User: The target is a Rieske domain-containing protein.

Target sequence: MPNWYKVAKISDLKIGEGKTVDIHGKPIALFNNGGTFQAIDNTCPHRGGSLGEGKLKENCVVCPLHQWTFNLETGQNIRNTAVKLNVYPTKIEGEEVWIEI

Starting nanobody, numbered sequentially: QVQLVESGGGLVQAGGSLRLSCAASGSTSSIYAYGWYRQAPGKERELVAAINRRDDDTYYADSVKGRFTISRDNAKNTVYLQMNSLKPEDTAVYYCAAATIGSNGPYWGQGTQVTVSS

Co-folded model of the target and the binder:
Amino acid sequence: MPNWYKVAKISDLKIGEGKTVDIHGKPIALFNNGGTFQAIDNTCPHRGGSLGEGKLKENCVVCPLHQWTFNLETGQNIRNTAVKLNVYPTKIEGEEVWIEI
Amino acid sequence: QVQLVESGGGLVQAGGSLRLSCAASGSTSSIYAYGWYRQAPGKERELVAAINRRDDDTYYADSVKGRFTISRDNAKNTVYLQMNSLKPEDTAVYYCAAATIGSNGPYWGQGTQVTVSS
């Protein structure tokens, strides 16, 4: 059964920024895309780069290690769509950001 | 509970300028950020510019830095996108968005077409 987890305040993350959050030992990359928060698996499958430390570009995140690029809505690598990360629902309640896993 | 109405789109020659407007109505006190997004055919919707309503901090995509300026008019609940030095690759439907406390995503406007001819 999926559960909602409080992971951040909206003020913790400026528009255009990402961070890594931990939910029971599971690293999740969280991004503030224009005020909408989006969440995906944190670990880049190429060489384990931290996607929460990556750059947000055009509704995608660019992995900081070797620039593998993932769409934040689908989780797919833009050059090889067979490579896909999990995408997690988010919501804002009060001033808190929540992720469902 | 928030409505957004865009205006100002149209056809313009490369190198020209347009100013988009987005008027917000409804529960506007819940808005903490405005964004302008664009989507060209066959491409991902992208954030172009955003403004934090609380401190007026701004964000610009690298592709538009130095050419586009986001601003807002506090008294009119209106956000603007001044687009200068337009290029054919700026051609897209432009959407206004308002991020609000208590929702699971932004409110969207209907979109306005911008076409830049070479």
């Amino acid at each position: 059964m999926p559960n909602w987890y409080k992971v951040a305040k909206i003020s913790d993350l400026k528009i255009g920024e990402g961070k890594t959050v931990d939910i029971h030992g599971k690293p999740i990359a969280l991004f503030n895309n224009g005020g909408t928060f989006q969440a995906i698996d944190n670990t880049c499958p190429h060489r384990g780069g931290s996607l929460g430390e990556g750059k947000l570009k055009e509704n995608c995140v660019v992995c900081p290690l070797h620039q593998w690029t993932f769409n934040l809505e689908t989780g797919q690598n833009i050059r090889n769509t067979a490579v896909k990360l999990n995408v997690y629902p988010t919501k804002i309640e009060g001033e808190e950001v929540w992720i469902e896993i | 509970q928030v409505q957004l109405v865009e205006s100002g789109g149209g056809l313009v020659q490369a190198g020209g300028s347009l100013r988009l407007s987005c008027a917000a109505s409804g529960s506007t006190s819940s808005i903490y950020a405005y964004g302008w997004y664009r989507q060209a055919p066959g491409k991902e919707r992208e954030l172009v510019a955003a403004i934090n309503r609380r401190d007026d901090d701004t964000y610009y995509a690298d592709s538009v830095k130095g050419r586009f300026t986001i601003s807002r008019d506090n008294a009119k609940n209106t956000v603007y996108l001044q687009m200068n030095s337009l290029k054919p690759e700026d051609t897209a439907v432009y959407y206004c968005a308002a991020a609000t406390i208590g929702s699971n995503g932004p409110y969207w406007g209907q979109g306005t077409q911008v076409t830049v001819s070479s």

Reply: All structures and outcomes here come from computational prediction, so real binding may differ.

User: What does P106H do? The binder's P106, in CDR3, rests against target T36.

Reply: It ranks lower than the start and cannot be placed reliably on the target. The larger, more polar histidine may fit poorly beside T36, or loosen a loop that proline restrains.

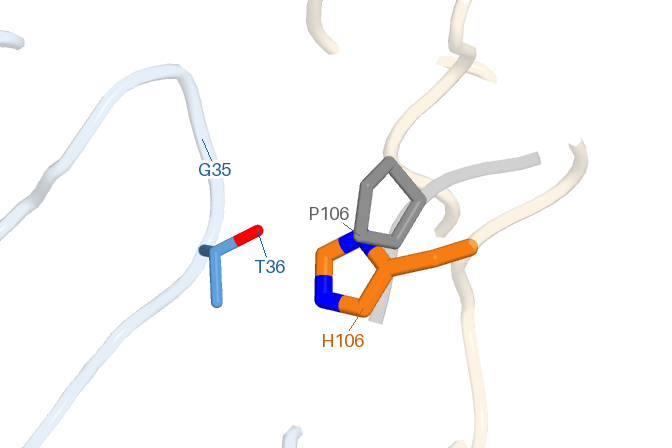
P106H near target G35 and T36, with the old side chain gray, the new one orange and target residues blue. Dashes in these pictures mark polar contacts in a single prediction; the description keeps to bonds found in a majority of the models.

User: And I51L/G102N/N104L/G105T? N104 hydrogen-bonds to the target's T90 backbone, while I51, G102 and G105 only graze target I15, I92 and T36, respectively.

Reply: This mutant underperforms in silico, and its position is uncertain. Leucine's side chain cannot replace N104's hydrogen bond, but any of the mutations could be responsible.

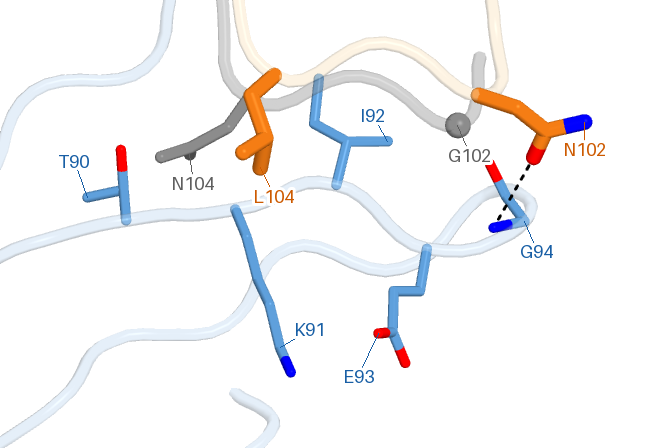
N104L and G102N near target T90, I92 and G94.

User: What about A50W/N52Y/R54N/N104E? In CDR2, A50 contacts target I15, N52 brushes it, and R54 forms a salt bridge with target E95. N104 has its bond to T90.

Reply: Binding is predicted to weaken, with no dependable binding mode. Crowding around I15 and removing the salt bridge's positive charge are both plausible, unseparated causes.

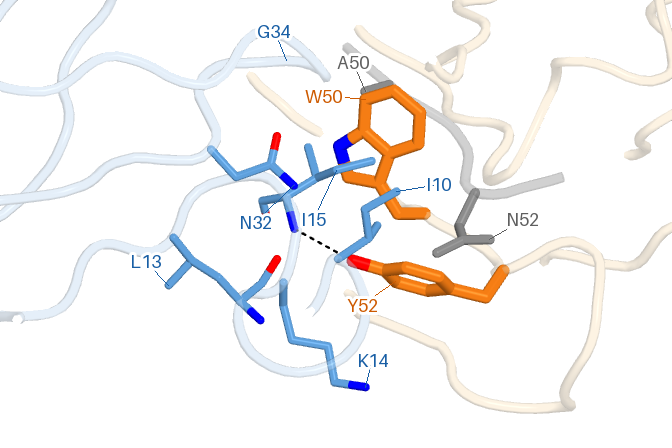
N52Y and A50W near target K14, I15 and G34.

User: How does N104W fare alone, replacing the amide that bonds to target T90?

Reply: It ranks lower, and no clear placement emerges. A bulky indole probably cannot reproduce the small amide's fit against the target strand.

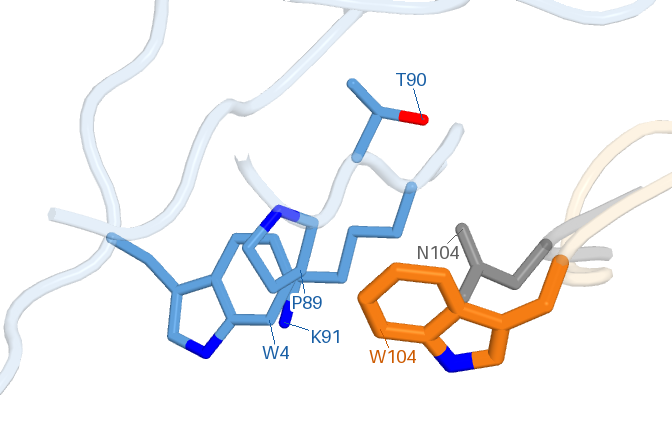
N104W near target P89, T90 and K91.

User: What happens with A33V? This CDR1 alanine only just reaches target I15.

Reply: The mutant outperforms the start by a wide margin in silico and becomes the current lead. V33 nestles against target I15, G34 and G35, apparently filling space that alanine leaves empty. That seems to outweigh losing binder Y37's hydrogen bond to the target N33 backbone and P106's close contact with T36.

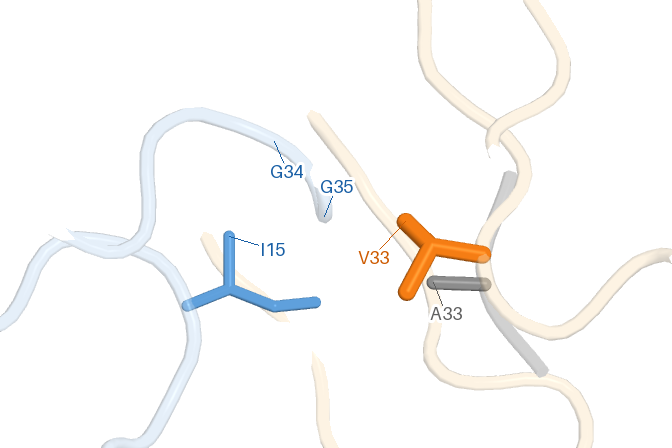
A33V beside target I15, G34 and G35.

User: Now Y32F/V33N/N52Y/G102L? Binder Y32 lies against target I10, G35 and I92, and V33 against I15, G34 and G35. N52 skims I15, and G102 skims I92.

Reply: It ranks far below the current lead and has no trustworthy placement. Putting a polar amide into V33's nonpolar contact is one suspect, though no mutation is isolated.

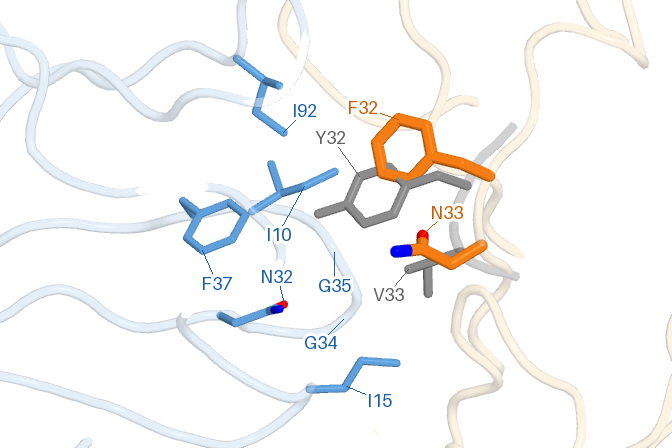
Y32F and V33N, overlaid on the earlier pose, near target I10, I15 and G35.

User: What of Y32S, replacing the ring that meets target I10, G35 and I92?

Reply: It is expected to hurt greatly, and the complex becomes uncertain. Serine keeps a hydroxyl but is probably too short to cover this largely hydrophobic patch.

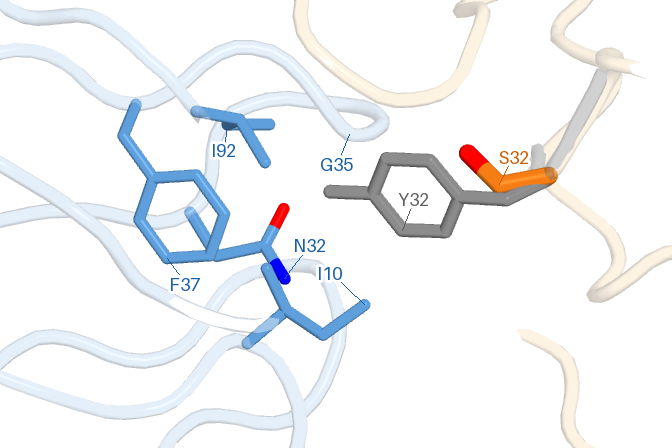
Y32S, overlaid on the earlier pose, near target I10, G35 and I92.

User: And Y32F/A50M/D57Q/P106T? Y32 covers that same patch and A50 meets target I15. D57 now only brushes target K14 and I15, as P106 does T36.

Reply: Predicted binding is much weaker, without a reliable arrangement to inspect. Y32F appears in another poorly ranked combination, which hints that a polar group matters there, but the accompanying mutations could explain both results.

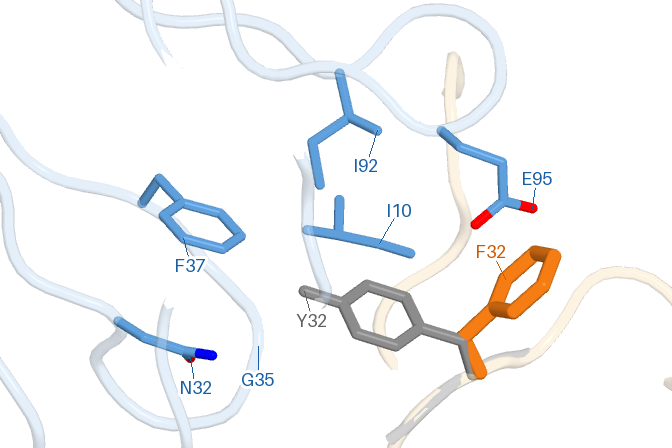
Y32F, overlaid on the earlier pose, near target I10, G35 and F37.

User: What does A99V do? This CDR3 alanine sits against target G35.

Reply: It ranks higher and becomes the current lead, retaining V33. V99 still meets G35, and binder D57 settles against target K14. Glycine leaves the target backbone exposed, and valine probably covers it more fully.

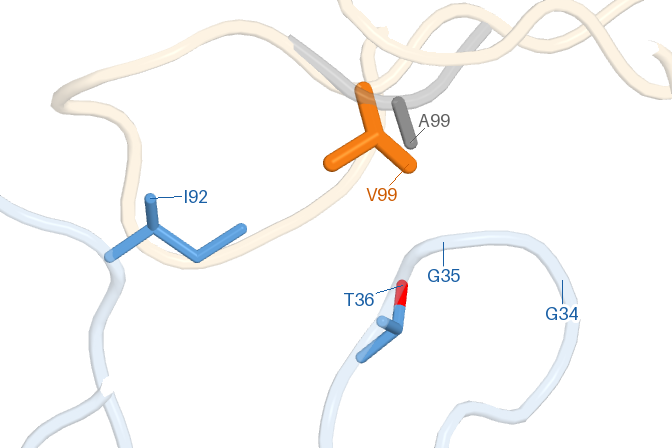
A99V near target G34, G35 and T36.

User: How about G102Y? In the current lead, G102 makes a backbone-to-backbone hydrogen bond with target I92.

Reply: The mutant is predicted to bind more tightly, so Y102 is carried forward. It lies against target G94, plausibly because a flat ring suits exposed backbone. Binder Y32 also gains a hydrogen bond to the target I10 backbone, and D57 gains contact with I15.

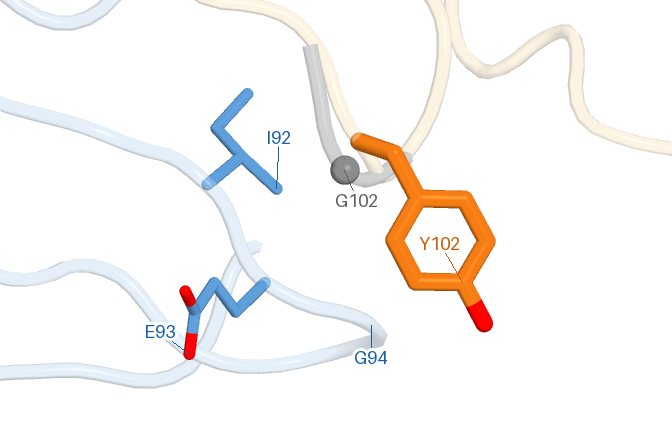
G102Y beside target I92, E93 and G94.

User: Then Y102L, exchanging the ring on target G94 for an aliphatic side chain?

Reply: That underperforms in silico. L102 merely grazes target I92, and D57 loses close contact with I15, although N104 adds a hydrogen bond to T90. Greasiness alone apparently cannot substitute for the ring's shape and reach.

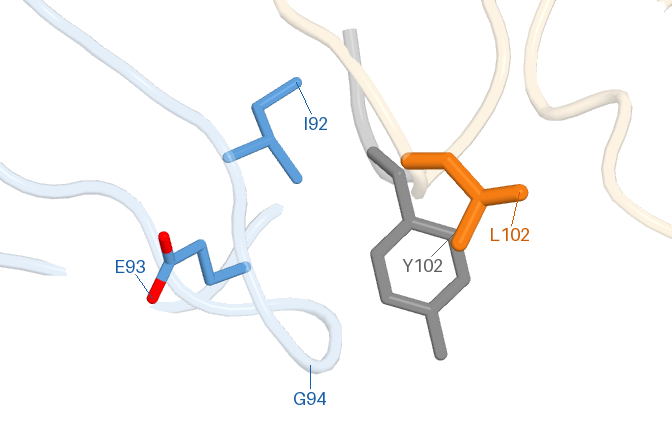
Y102L beside target I92, E93 and G94.

User: What about D57P? Binder D57 touches target K14 and I15 and hydrogen-bonds to the I15 backbone.

Reply: It ranks much lower. P57 makes no lasting contact, and proline, with no polar side chain or backbone NH, may also distort CDR2. Binder Y32 loses its contacts with target N32 and F37 and switches its backbone partner from I10 to G35, suggesting a wider shift.

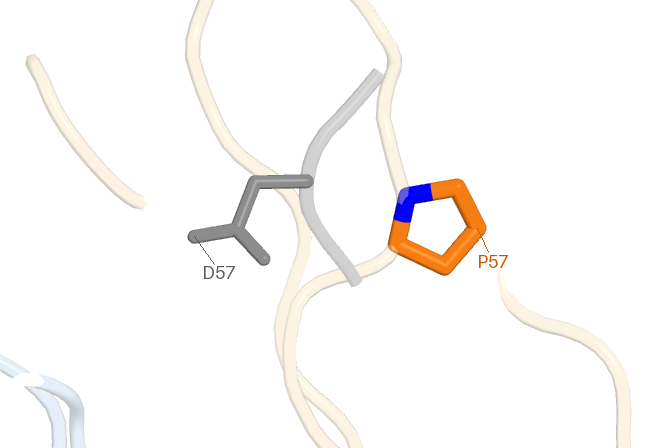
D57P, with the old binder overlaid on the new pose and no target residue close enough to draw.

User: And P106T by itself, where the proline lightly touches target T36?

Reply: The ranking is about unchanged, and the current lead stays. T106 touches T36 just as lightly, while V99 gains contact with it. This peripheral position seems to tolerate a compact replacement.

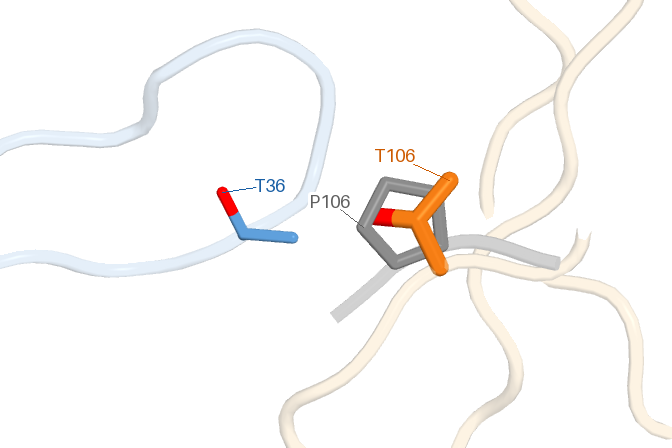
P106T beside target T36.

User: What does Y59R do? This CDR2 tyrosine leans on target I15 and G16.

Reply: It is predicted to bind far more weakly. R59 keeps those contacts and even hydrogen-bonds to the target L56 backbone, but D57 loosens from I15, and Y32 gives up F37 and trades its I10 hydrogen bond for one to G35. A flexible, charged chain may support this surface less well than a ring.

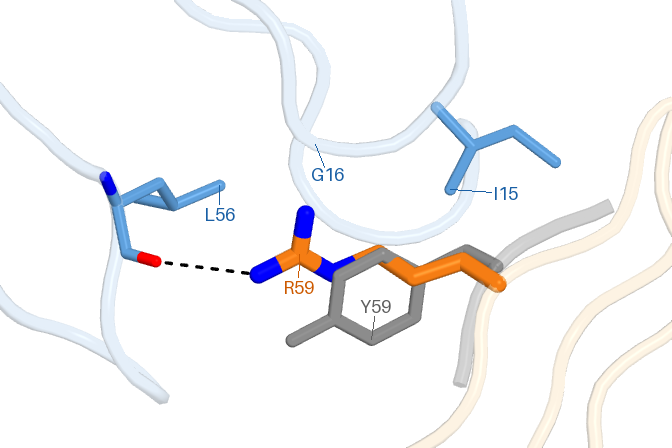
Y59R near target I15, G16 and L56.

User: How does S103I fare? The CDR3 serine only brushes target I92.

Reply: It makes little difference in silico and is not kept. I103 hardly reaches I92 either. N104 gains interactions with target F37 and T90 while Y32 loses contact with I92, changes that may offset each other.

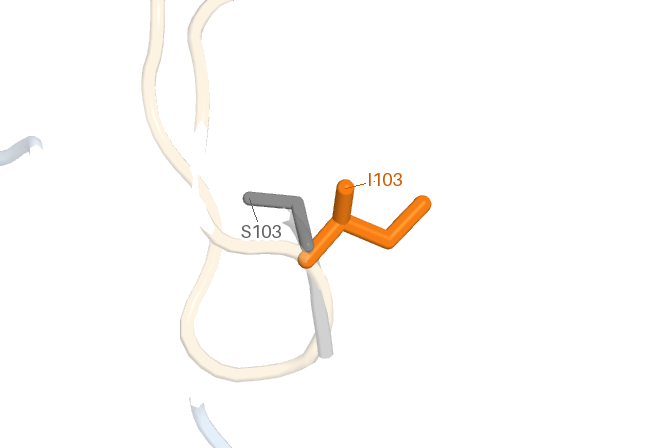
S103I, with no target residue close enough to draw.

User: What about Y32H/R53S/T58I/G105R? Binder Y32 contacts target I10, G35, F37 and I92 and hydrogen-bonds to N32 and the I10 backbone. R53 and T58 have no stable contacts, and G105 grazes T36.

Reply: This mutant ranks higher and becomes the current lead, with all its mutations. H32 sits against I10 and G35 and hydrogen-bonds to the G35 backbone, while S53, I58 and R105 make no persistent contacts. V99 and N104 close onto target T36, and N104 bonds to the F37 backbone. A smaller polar ring might let CDR3 settle closer, but no single mutation can be credited.

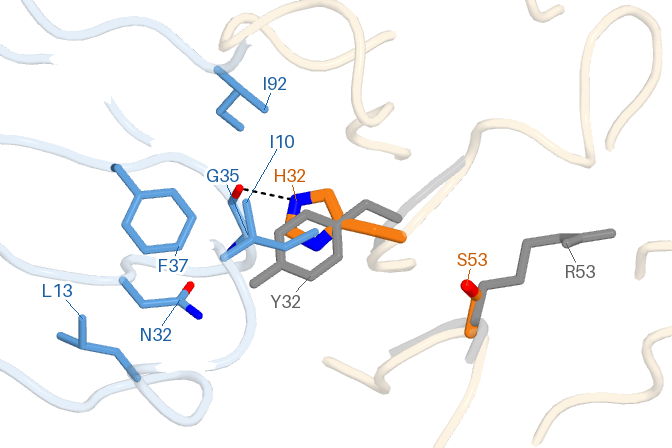
Y32H and R53S near target I10, G35 and F37.

User: And H32Y/R54G/D55G/S103T? H32 meets target I10 and G35, R54 pairs with E95, D55 has no stable partner, and S103 skims I92.

Reply: The combination is expected to hurt. Y32 keeps histidine's contacts and adds I92, T103 still skims I92, and neither glycine engages the target. The salt bridge disappears, along with V33's contact with G34, V99's with T36 and N104's bond to the T90 backbone. Lost charge pairing or a floppier CDR2 could contribute, so this does not settle histidine versus tyrosine.

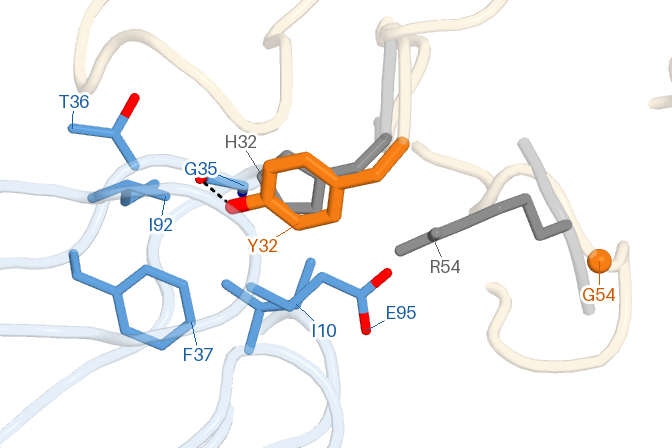
H32Y and R54G near target I10, G35 and E95.

User: Which design is best overall, and what does this target want?

Reply: The best carries Y32H/A33V/R53S/T58I/A99V/G102Y/G105R. It ranks far above the start, with a confidently predicted interface.

Final sequence: QVQLVESGGGLVQAGGSLRLSCAASGSTSSIHVYGWYRQAPGKERELVAAINSRDDDIYYADSVKGRFTISRDNAKNTVYLQMNSLKPEDTAVYYCAAVTIYSNRPYWGQGTQVTVSS

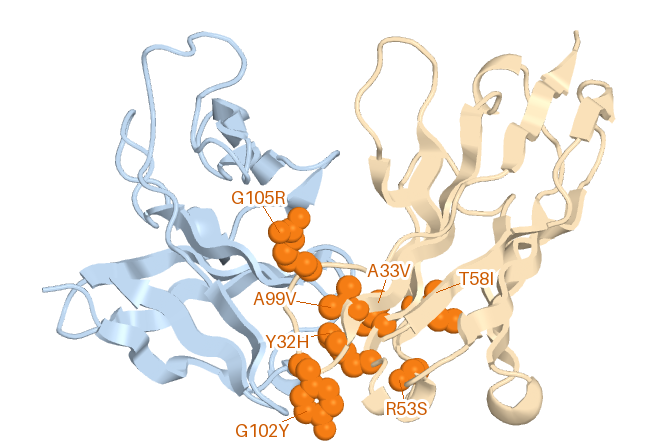
The final complex, with the target pale blue, the binder pale orange and side chains that differ from the start as orange spheres.

The predictions favor compact hydrophobic side chains over the target's I15 and G34–T36 loop: valine at binder position 33, the largest gain, and at 99. They favor a ring with a polar group at 32, facing target I10 and G35, and tyrosine at 59, against I15 and G16. Tyrosine also beats glycine and leucine at 102, although in the final model it is binder I101 that holds target G94.

Around these, the favored design keeps D57 bonded to the target I15 backbone, R54 paired with E95, and N104 bonded to the F37 and T90 backbones. Positions 103 and 106 tolerate isoleucine and threonine, respectively, without gain. The predictions argue against serine at 32, proline at 57, arginine at 59 and, at least in the starting design, tryptophan at 104 or histidine at 106.